User: How can a binder cover exposed hydrophobic side chains while also satisfying the lysines, asparagines and backbone groups among them? That is the problem at this site on the FAD-binding PCMH-type domain of UDP-N-acetylenolpyruvoylglucosamine reductase from Buchnera aphidicola subsp. Baizongia pistaciae.

Target: INVFAKKIIIVKTIKTLIKTWKKCNQENLPFLLLGKGSNVLFTKNYNGFVVVNRISGITIHEQKDYWLLHVKGGTKWNNLVKYTIQKKIYGLENLALIPGTVGAAPIQNIGAYGVEFKDVCQYVDVLYLNNSKIVRINSNNCLFGYRDSIFKKKHNPNSIILSVGIKLPKT

Starting nanobody: QLQLVESGGGLVQAGGSLRLSCTASGSMEDYGWFRQGPGKEREFVASIDRSGDDSYYVDSVKGRFTISRDNAKNTLYLQMNSLKSEDTAVYYCASSTVVRGEITIHWGKGTRVTVSS

Backbone model:
């Protein structure tokens, strides 16, 4: 039995995301962000906006001794891992099995077989929807722990992870 | 508790072939094969998504190894052709499940592959 939301909106740009949130806020309706078109089952009708973040992309900044990847949060995690392997940029392979988006990765400090997101994270970019400001939070200030972070501990339904910086060694 | 059981490892001469299997006790999202050679860190080998349509490989095995899955049997396969001595390793099956939004990674205990020259 299907349950449906009042509106389901796929956003591919920050501008559209902010517009959608403002409309939802003006209508005094709940706002729920989903990382990808997903297996989420609602047990009841959701009287609000369900937003699928598809703001995606990978930018490589090559440095002398390392790679810096700027990755937009709507990017599928496994697409990132596949992309890095194909480019011979190593360090994410042990995280290959984790479903979901890049924007979800910091929240629980995703990890597998001796590697956690914090081991490769340089920064996280957060959009605060109330004032439309983007804040870059250095990895040290994300308070990463086992399956935990500041984004989980101090959950803010009006904030969204837009992008991450990932630093990987060349060796 | 969900379990992954590898089989199909053994001794094979260089240039030979082996087929590894990994059977899961329940249905799984993505599967992967990893391996750990003597004195080395565990390394990624190959991954395949839930549908079986999207797979990728580390460069050292590309063109020689093929990952596949049979979802009806909850089984993952790795066909290894043109084996080289550097393929000698313990091969591990791994997979993920999602329950109420929580992601759990499950690992098998490994199966040994030895490639003799």

Expert: It has to bury nonpolar surface without leaving polar groups short of partners. All structures and effects here come from computation, not experiment. Numbering is sequential along each chain, with no antibody scheme. Mutations are in the binder, and each mutant is built on and compared with the reference, the best design so far.

User: Does Y56F help or hurt?

Expert: Neither, by prediction. Both rings lie against target V81, K82 and I85. Phenylalanine also reaches target A96, while binder I105 loses touch with target I98. The hydroxyl seems dispensable, and the start remains the reference.

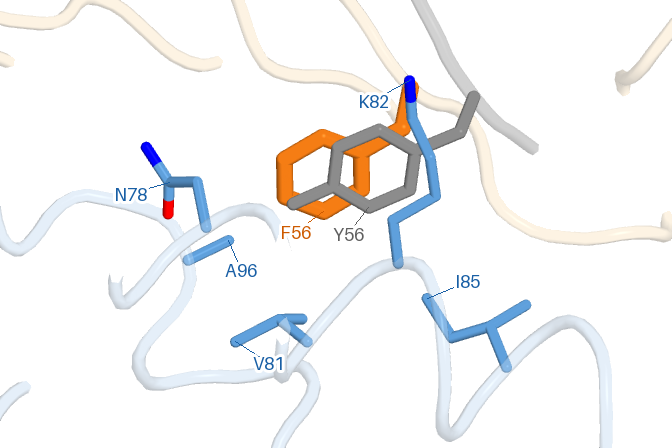
Y56F near target V81, K82, I85 and A96, with the old side chain gray, the new one orange and target residues blue. The close-ups each come from a single predicted structure, whose polar contacts are dashed; the text follows the consensus of the predictions, so the two can differ.

User: Give a verdict on E102V/I103F: tighter, looser, or same binding?

Expert: The same, as modelled, so neither mutation is kept. Valine gives up a glancing contact with target Q108, and phenylalanine covers target I98 and P99 as isoleucine does. The ring finds no new partner, and binder I105 parts from target I98 and A112.

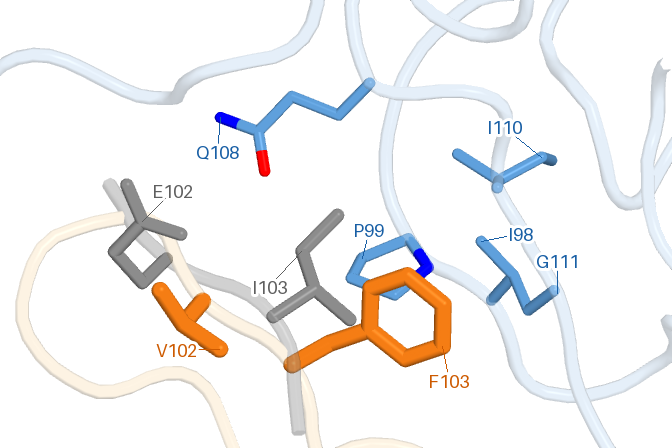
E102V/I103F beside target I98, P99 and Q108.

User: Summarise the binding consequence of D30N.

Expert: Enhanced binding is predicted, making this the reference. Aspartate hydrogen-bonds to target N78, whereas asparagine rests on target L97 and bonds to its backbone. Binder Y56 now bonds to target N78 and the A96 backbone, and binder E29 meets target P99. A neutral side chain is probably easier to bury beside leucine than a carboxylate.

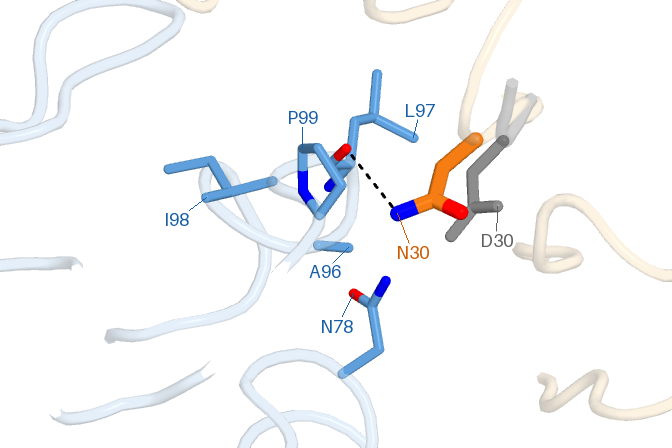
D30N among target N78, A96, L97 and P99.

User: Might E29T/Y56H be expected to bind more poorly?

Expert: Yes, far poorer binding is expected, and the reference stands. In it, binder E29 touches target P99, while binder Y56 covers target V81, K82, I85 and A96 and bonds to N78 and the A96 backbone. The mutant cannot be placed reliably. Smaller, more polar histidine may suit that patch badly, but either mutation could be responsible.

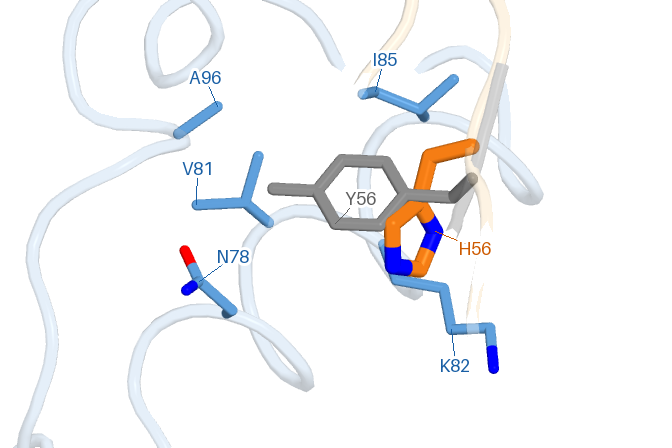
Y56H with target N78, V81, K82, I85 and A96.

User: Does S47I/S96W help or hurt?

Expert: It hurts predicted binding greatly and is dropped. Binder S47 grazes target A96 and L97, and binder S96 sits against that leucine, hydrogen-bonded to its backbone. No dependable bound structure emerges for the mutant, so crowding by the larger side chains is only an inference.

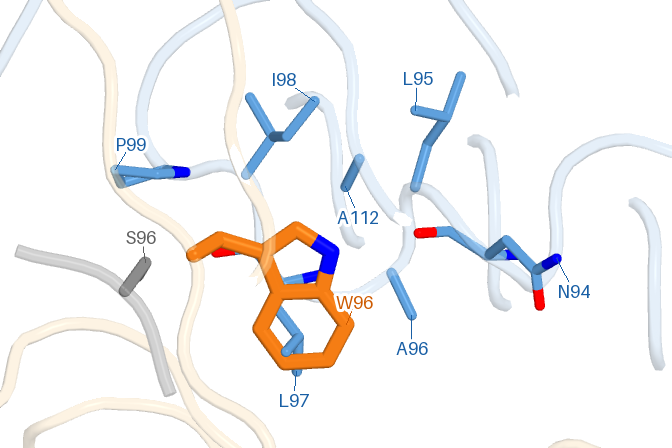
S96W superimposed on the reference pose, near target N94, L97, I98 and P99.

User: And S96D: tighter, looser, or the same?

Expert: Much looser, by computation, so serine stays. The mutant's placement is uncertain, but this single change shows that the position matters. Aspartate cannot donate a hydrogen bond to the target L97 backbone as serine can, and would probably bury a charge against nonpolar surface.

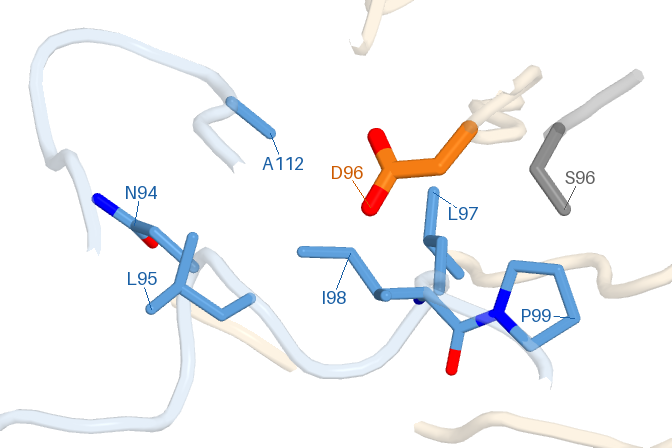
S96D laid onto the reference pose, near target L97, I98 and A112.

User: Summarise what Y56H/A94Y does to binding.

Expert: Sharply reduced binding is predicted, and the pair is set aside. Binder A94 only brushes target L97, whereas binder Y56 is well seated on the target helix bearing V81, K82 and I85. The new contacts cannot be trusted. Histidine again comes under suspicion, though the bulky new tyrosine could also do harm.

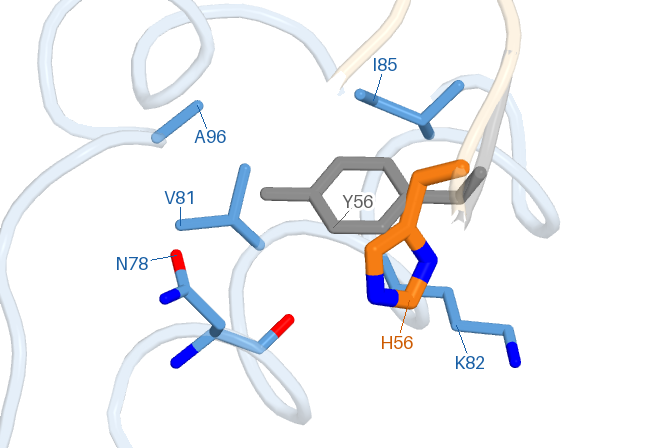
Y56H overlaid on the reference pose, facing target V81, K82 and I85.

User: Might G32S/S95G be expected to bind more poorly?

Expert: No; predicted binding is similar, and the reference holds. Binder S32 makes fuller contact with target L97 than glycine does, while position 95 stays at that leucine's margin. Binder Y56 loses its bond to the target A96 backbone, so small gains and losses may cancel.

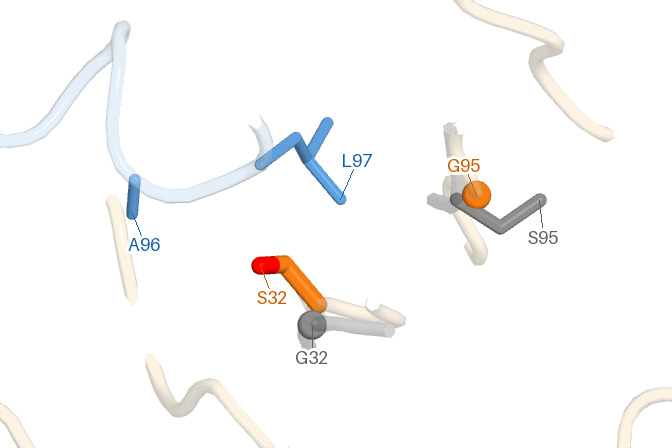
G32S/S95G next to target A96 and L97.

User: Does I103Y help or hurt?

Expert: It helps predicted binding and joins D30N in the reference. Tyrosine keeps isoleucine's contacts with target I98 and P99, extends to I110 and hydrogen-bonds to the G111 backbone. The gain comes despite binder E29 leaving target P99 and binder Y56 leaving target A96. Phenylalanine brings no benefit here, which suggests the hydroxyl matters, although that mutant also carries E102V and lacks D30N.

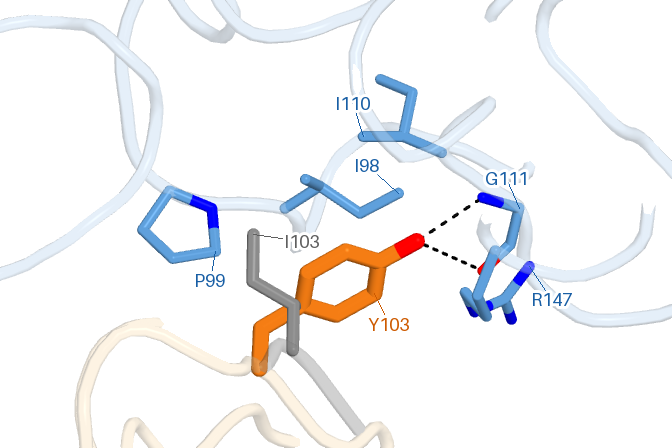
I103Y with target I98, P99, I110 and G111.

User: Give a verdict on N30Y/G101H: tighter, looser, or the same?

Expert: The same, as computed, so neither is adopted. Tyrosine trades asparagine's bond to the target L97 backbone for packing against N78 as well as L97. Binder position 101 goes from skimming target Q108 to bonding with it through its own backbone. The asparagine's bond therefore looks replaceable, though the mutations may offset each other.

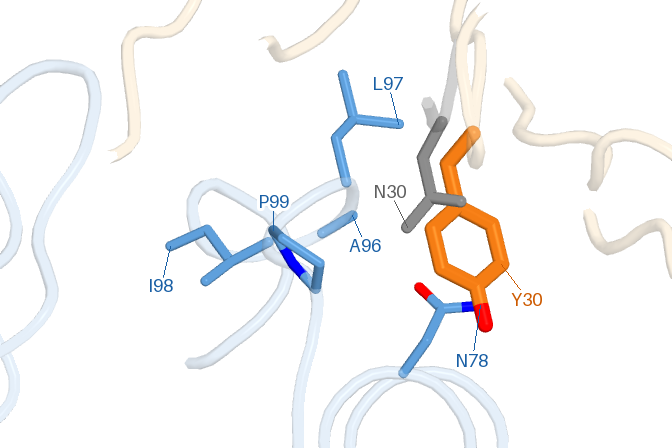
N30Y beside target N78 and L97.

User: Summarise the binding consequence of G101D/E102Q.

Expert: Essentially unaltered binding is predicted, leaving the reference in place. The backbone of binder D101 bonds to target Q108, which glycine hardly reaches. Binder position 102 keeps a faint contact with Q108 and loses one with target K152. This stretch of loop seems peripheral.

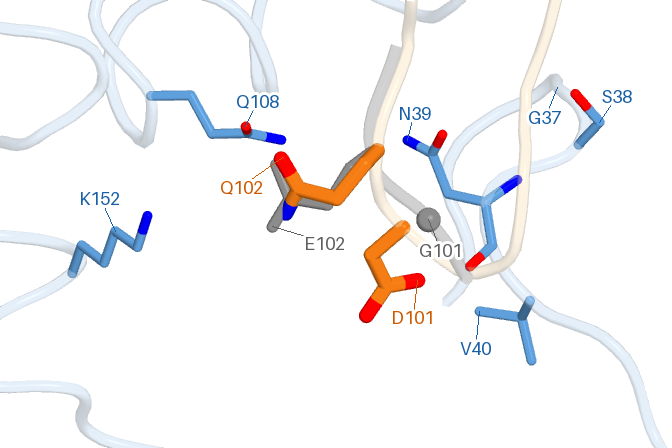
G101D/E102Q near target N39, Q108 and K152.

User: Might Y56F be expected to bind more poorly on the present reference?

Expert: No; similar binding is expected, and tyrosine stays. Here its hydroxyl has a hydrogen bond to lose, with target N78. Phenylalanine forfeits that, retains target V81, K82 and I85, and adds A96. The ring appears to do most of the work.

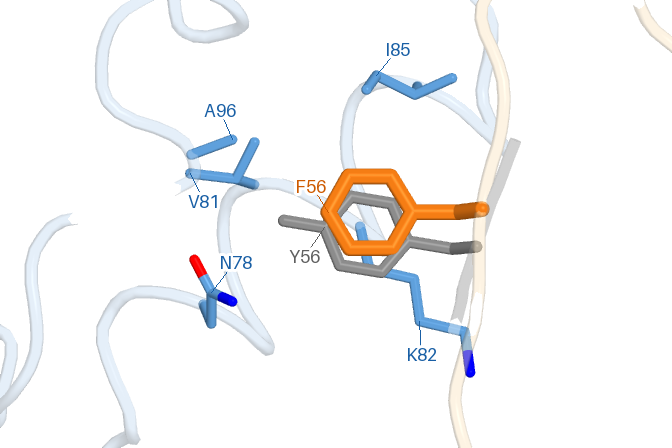
Y56F with target N78, V81, K82, I85 and A96.

User: Does Y56Q help or hurt?

Expert: It hurts badly in the prediction and is discarded. Glutamine could in principle bond to target N78, but it lacks the broad face that tyrosine lays over target V81, K82 and I85. Lost packing is the likely cause, though the mutant has no well-defined binding mode to inspect.

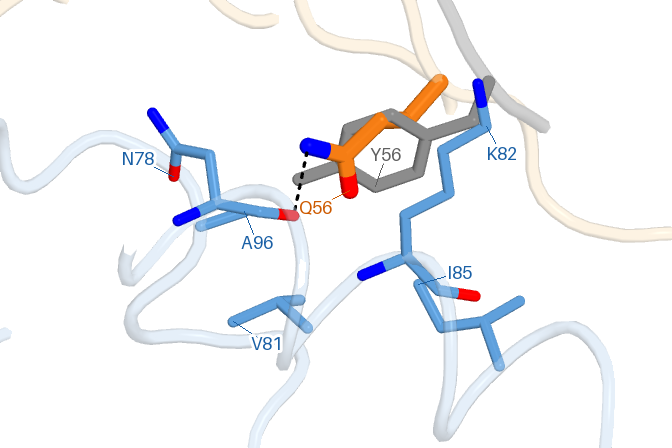
Y56Q facing target N78, V81, K82 and I85.

User: Your verdict on Y56D: tighter, looser, or the same?

Expert: Far looser, as modelled, so the reference is unchanged. Again no reliable complex emerges. Any attraction to target K82 apparently cannot repay removing the ring and putting a charge beside target V81 and I85.

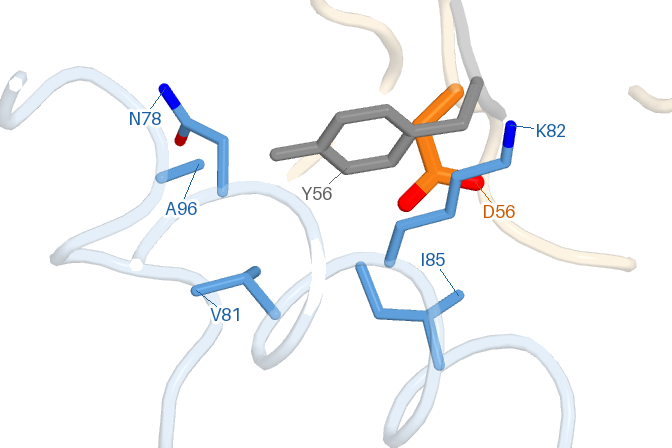
Y56D placed on the reference pose, near target V81, K82 and I85.

User: Summarise the effect of Y31A/S95A on binding.

Expert: Enhanced binding is predicted, and both alanines enter the reference. Each position only skirts target L97, before and after. Binder Y56 gains packing against target N78, while binder S96 loses its packing on target L97 but keeps the backbone bond. These contacts do not explain the gain, and neither mutation can be credited alone.

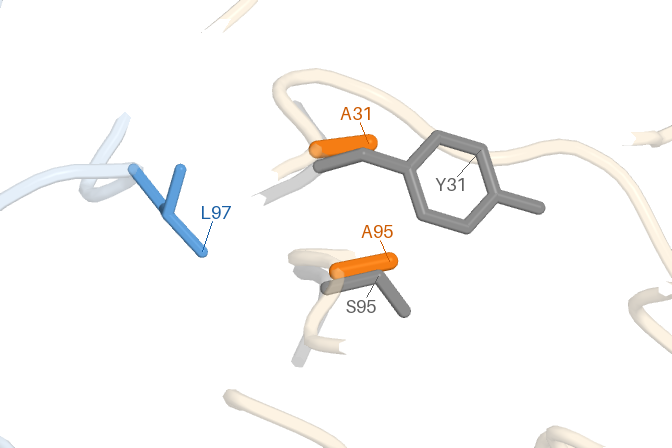
Y31A/S95A beside target L97.

User: Might D54L/Y56F be expected to bind more poorly?

Expert: No; it is predicted to bind better and becomes the reference. Leucine exchanges aspartate's salt bridge to target K82 for packing across target K76, N78, N79 and K82. Phenylalanine gives up the bond to N78 and picks up target A96. Hydrogen bonds also appear from binder S47, D59 and Y103 to the target's A96 backbone, Y90 and R147, respectively.

Exposed salt bridges are often worth little, and lysine's long carbon chain offers leucine a nonpolar surface. Y56F alone is neutral on earlier references, which points toward D54L, but the two may act together.

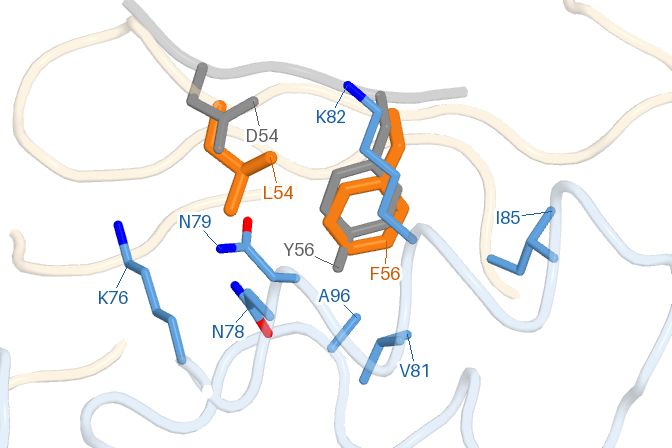
D54L/Y56F with target K76, N78, N79, K82 and A96.

User: Does N30S/S96M help or hurt?

Expert: It hurts predicted binding severely and is not kept. Binder S30 preserves asparagine's contacts with target L97. Methionine spreads over target L97, I98 and P99 but sacrifices serine's backbone bond. Some packing is gained elsewhere, yet binder F44 leaves target I85, binder S47 loses its bond to target A96, and binder D49 loses its salt bridge to target K76. Methionine's bulk may shift the interface, although its effect is not isolated.

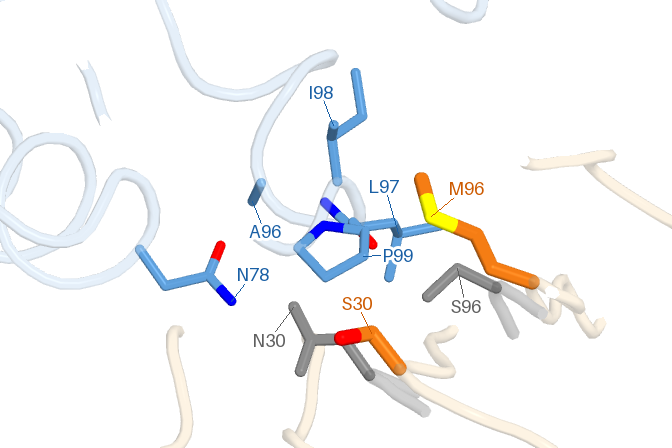
N30S/S96M around target L97, I98 and P99.

User: Give a verdict on D49E/F56W: tighter, looser, or the same?

Expert: Much looser, by prediction, so the reference stands. Glutamate keeps the salt bridge to target K76 and adds a bond to N78. Tryptophan still touches target N78, K82 and A96 but loses V81 and I85. Binder L54 comes away from target N78, and the bonds from binder S47 and D59 to target A96 and Y90 disappear. The larger ring may fit poorly, but the longer acid could share the blame.

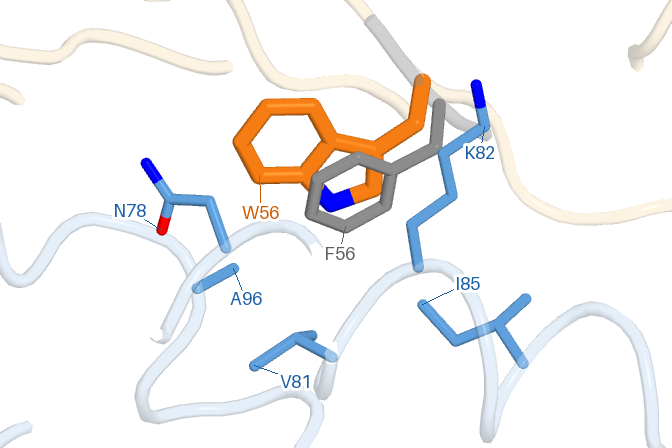
F56W against target N78, V81, K82, I85 and A96.

User: Which design ranks highest overall?

Expert: D30N/Y31A/D54L/Y56F/S95A/I103Y, with a confidently modelled interface and far better predicted binding than the start.

Its sequence: QLQLVESGGGLVQAGGSLRLSCTASGSMENAGWFRQGPGKEREFVASIDRSGDLSFYVDSVKGRFTISRDNAKNTLYLQMNSLKSEDTAVYYCAASTVVRGEYTIHWGKGTRVTVSS

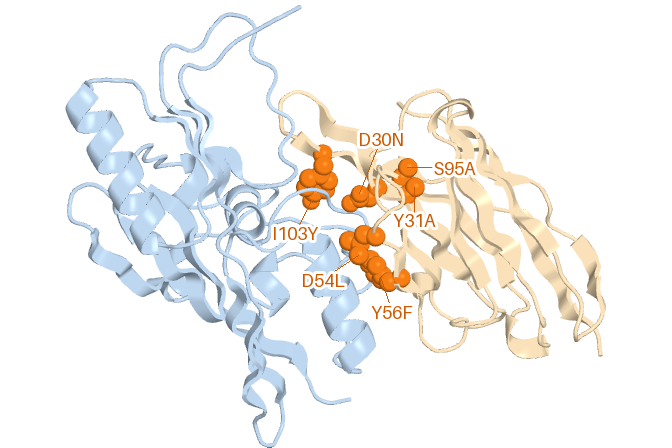
The whole final complex, with the target pale blue, the binder pale orange and side chains that differ from the start as orange spheres.

User: What does this target want from a binder?

Expert: The predictions favor phenylalanine or tyrosine at binder position 56, covering target V81, K82 and I85, with L54 alongside F56 in the best combination. Around target L97 they favor a neutral residue such as asparagine at binder position 30 and a small hydrogen-bonding serine at 96. Tyrosine is preferred at binder position 103, where it covers target I98 and P99 and reaches the G111 backbone. Alanines at binder positions 31 and 95 help as a pair, for unclear reasons.

Binder F34, R42, F44 and I105 supply further packing, and binder D49 and D59 pair with target K76 and K88, though none is probed alone. Binder positions 101 and 102 appear tolerant.

The predictions argue against aspartate at binder positions 30, 56 and 96, and glutamine at 56. Less certainly, because the evidence comes from double mutants, they disfavor histidine or tryptophan at 56 and bulky side chains at 96.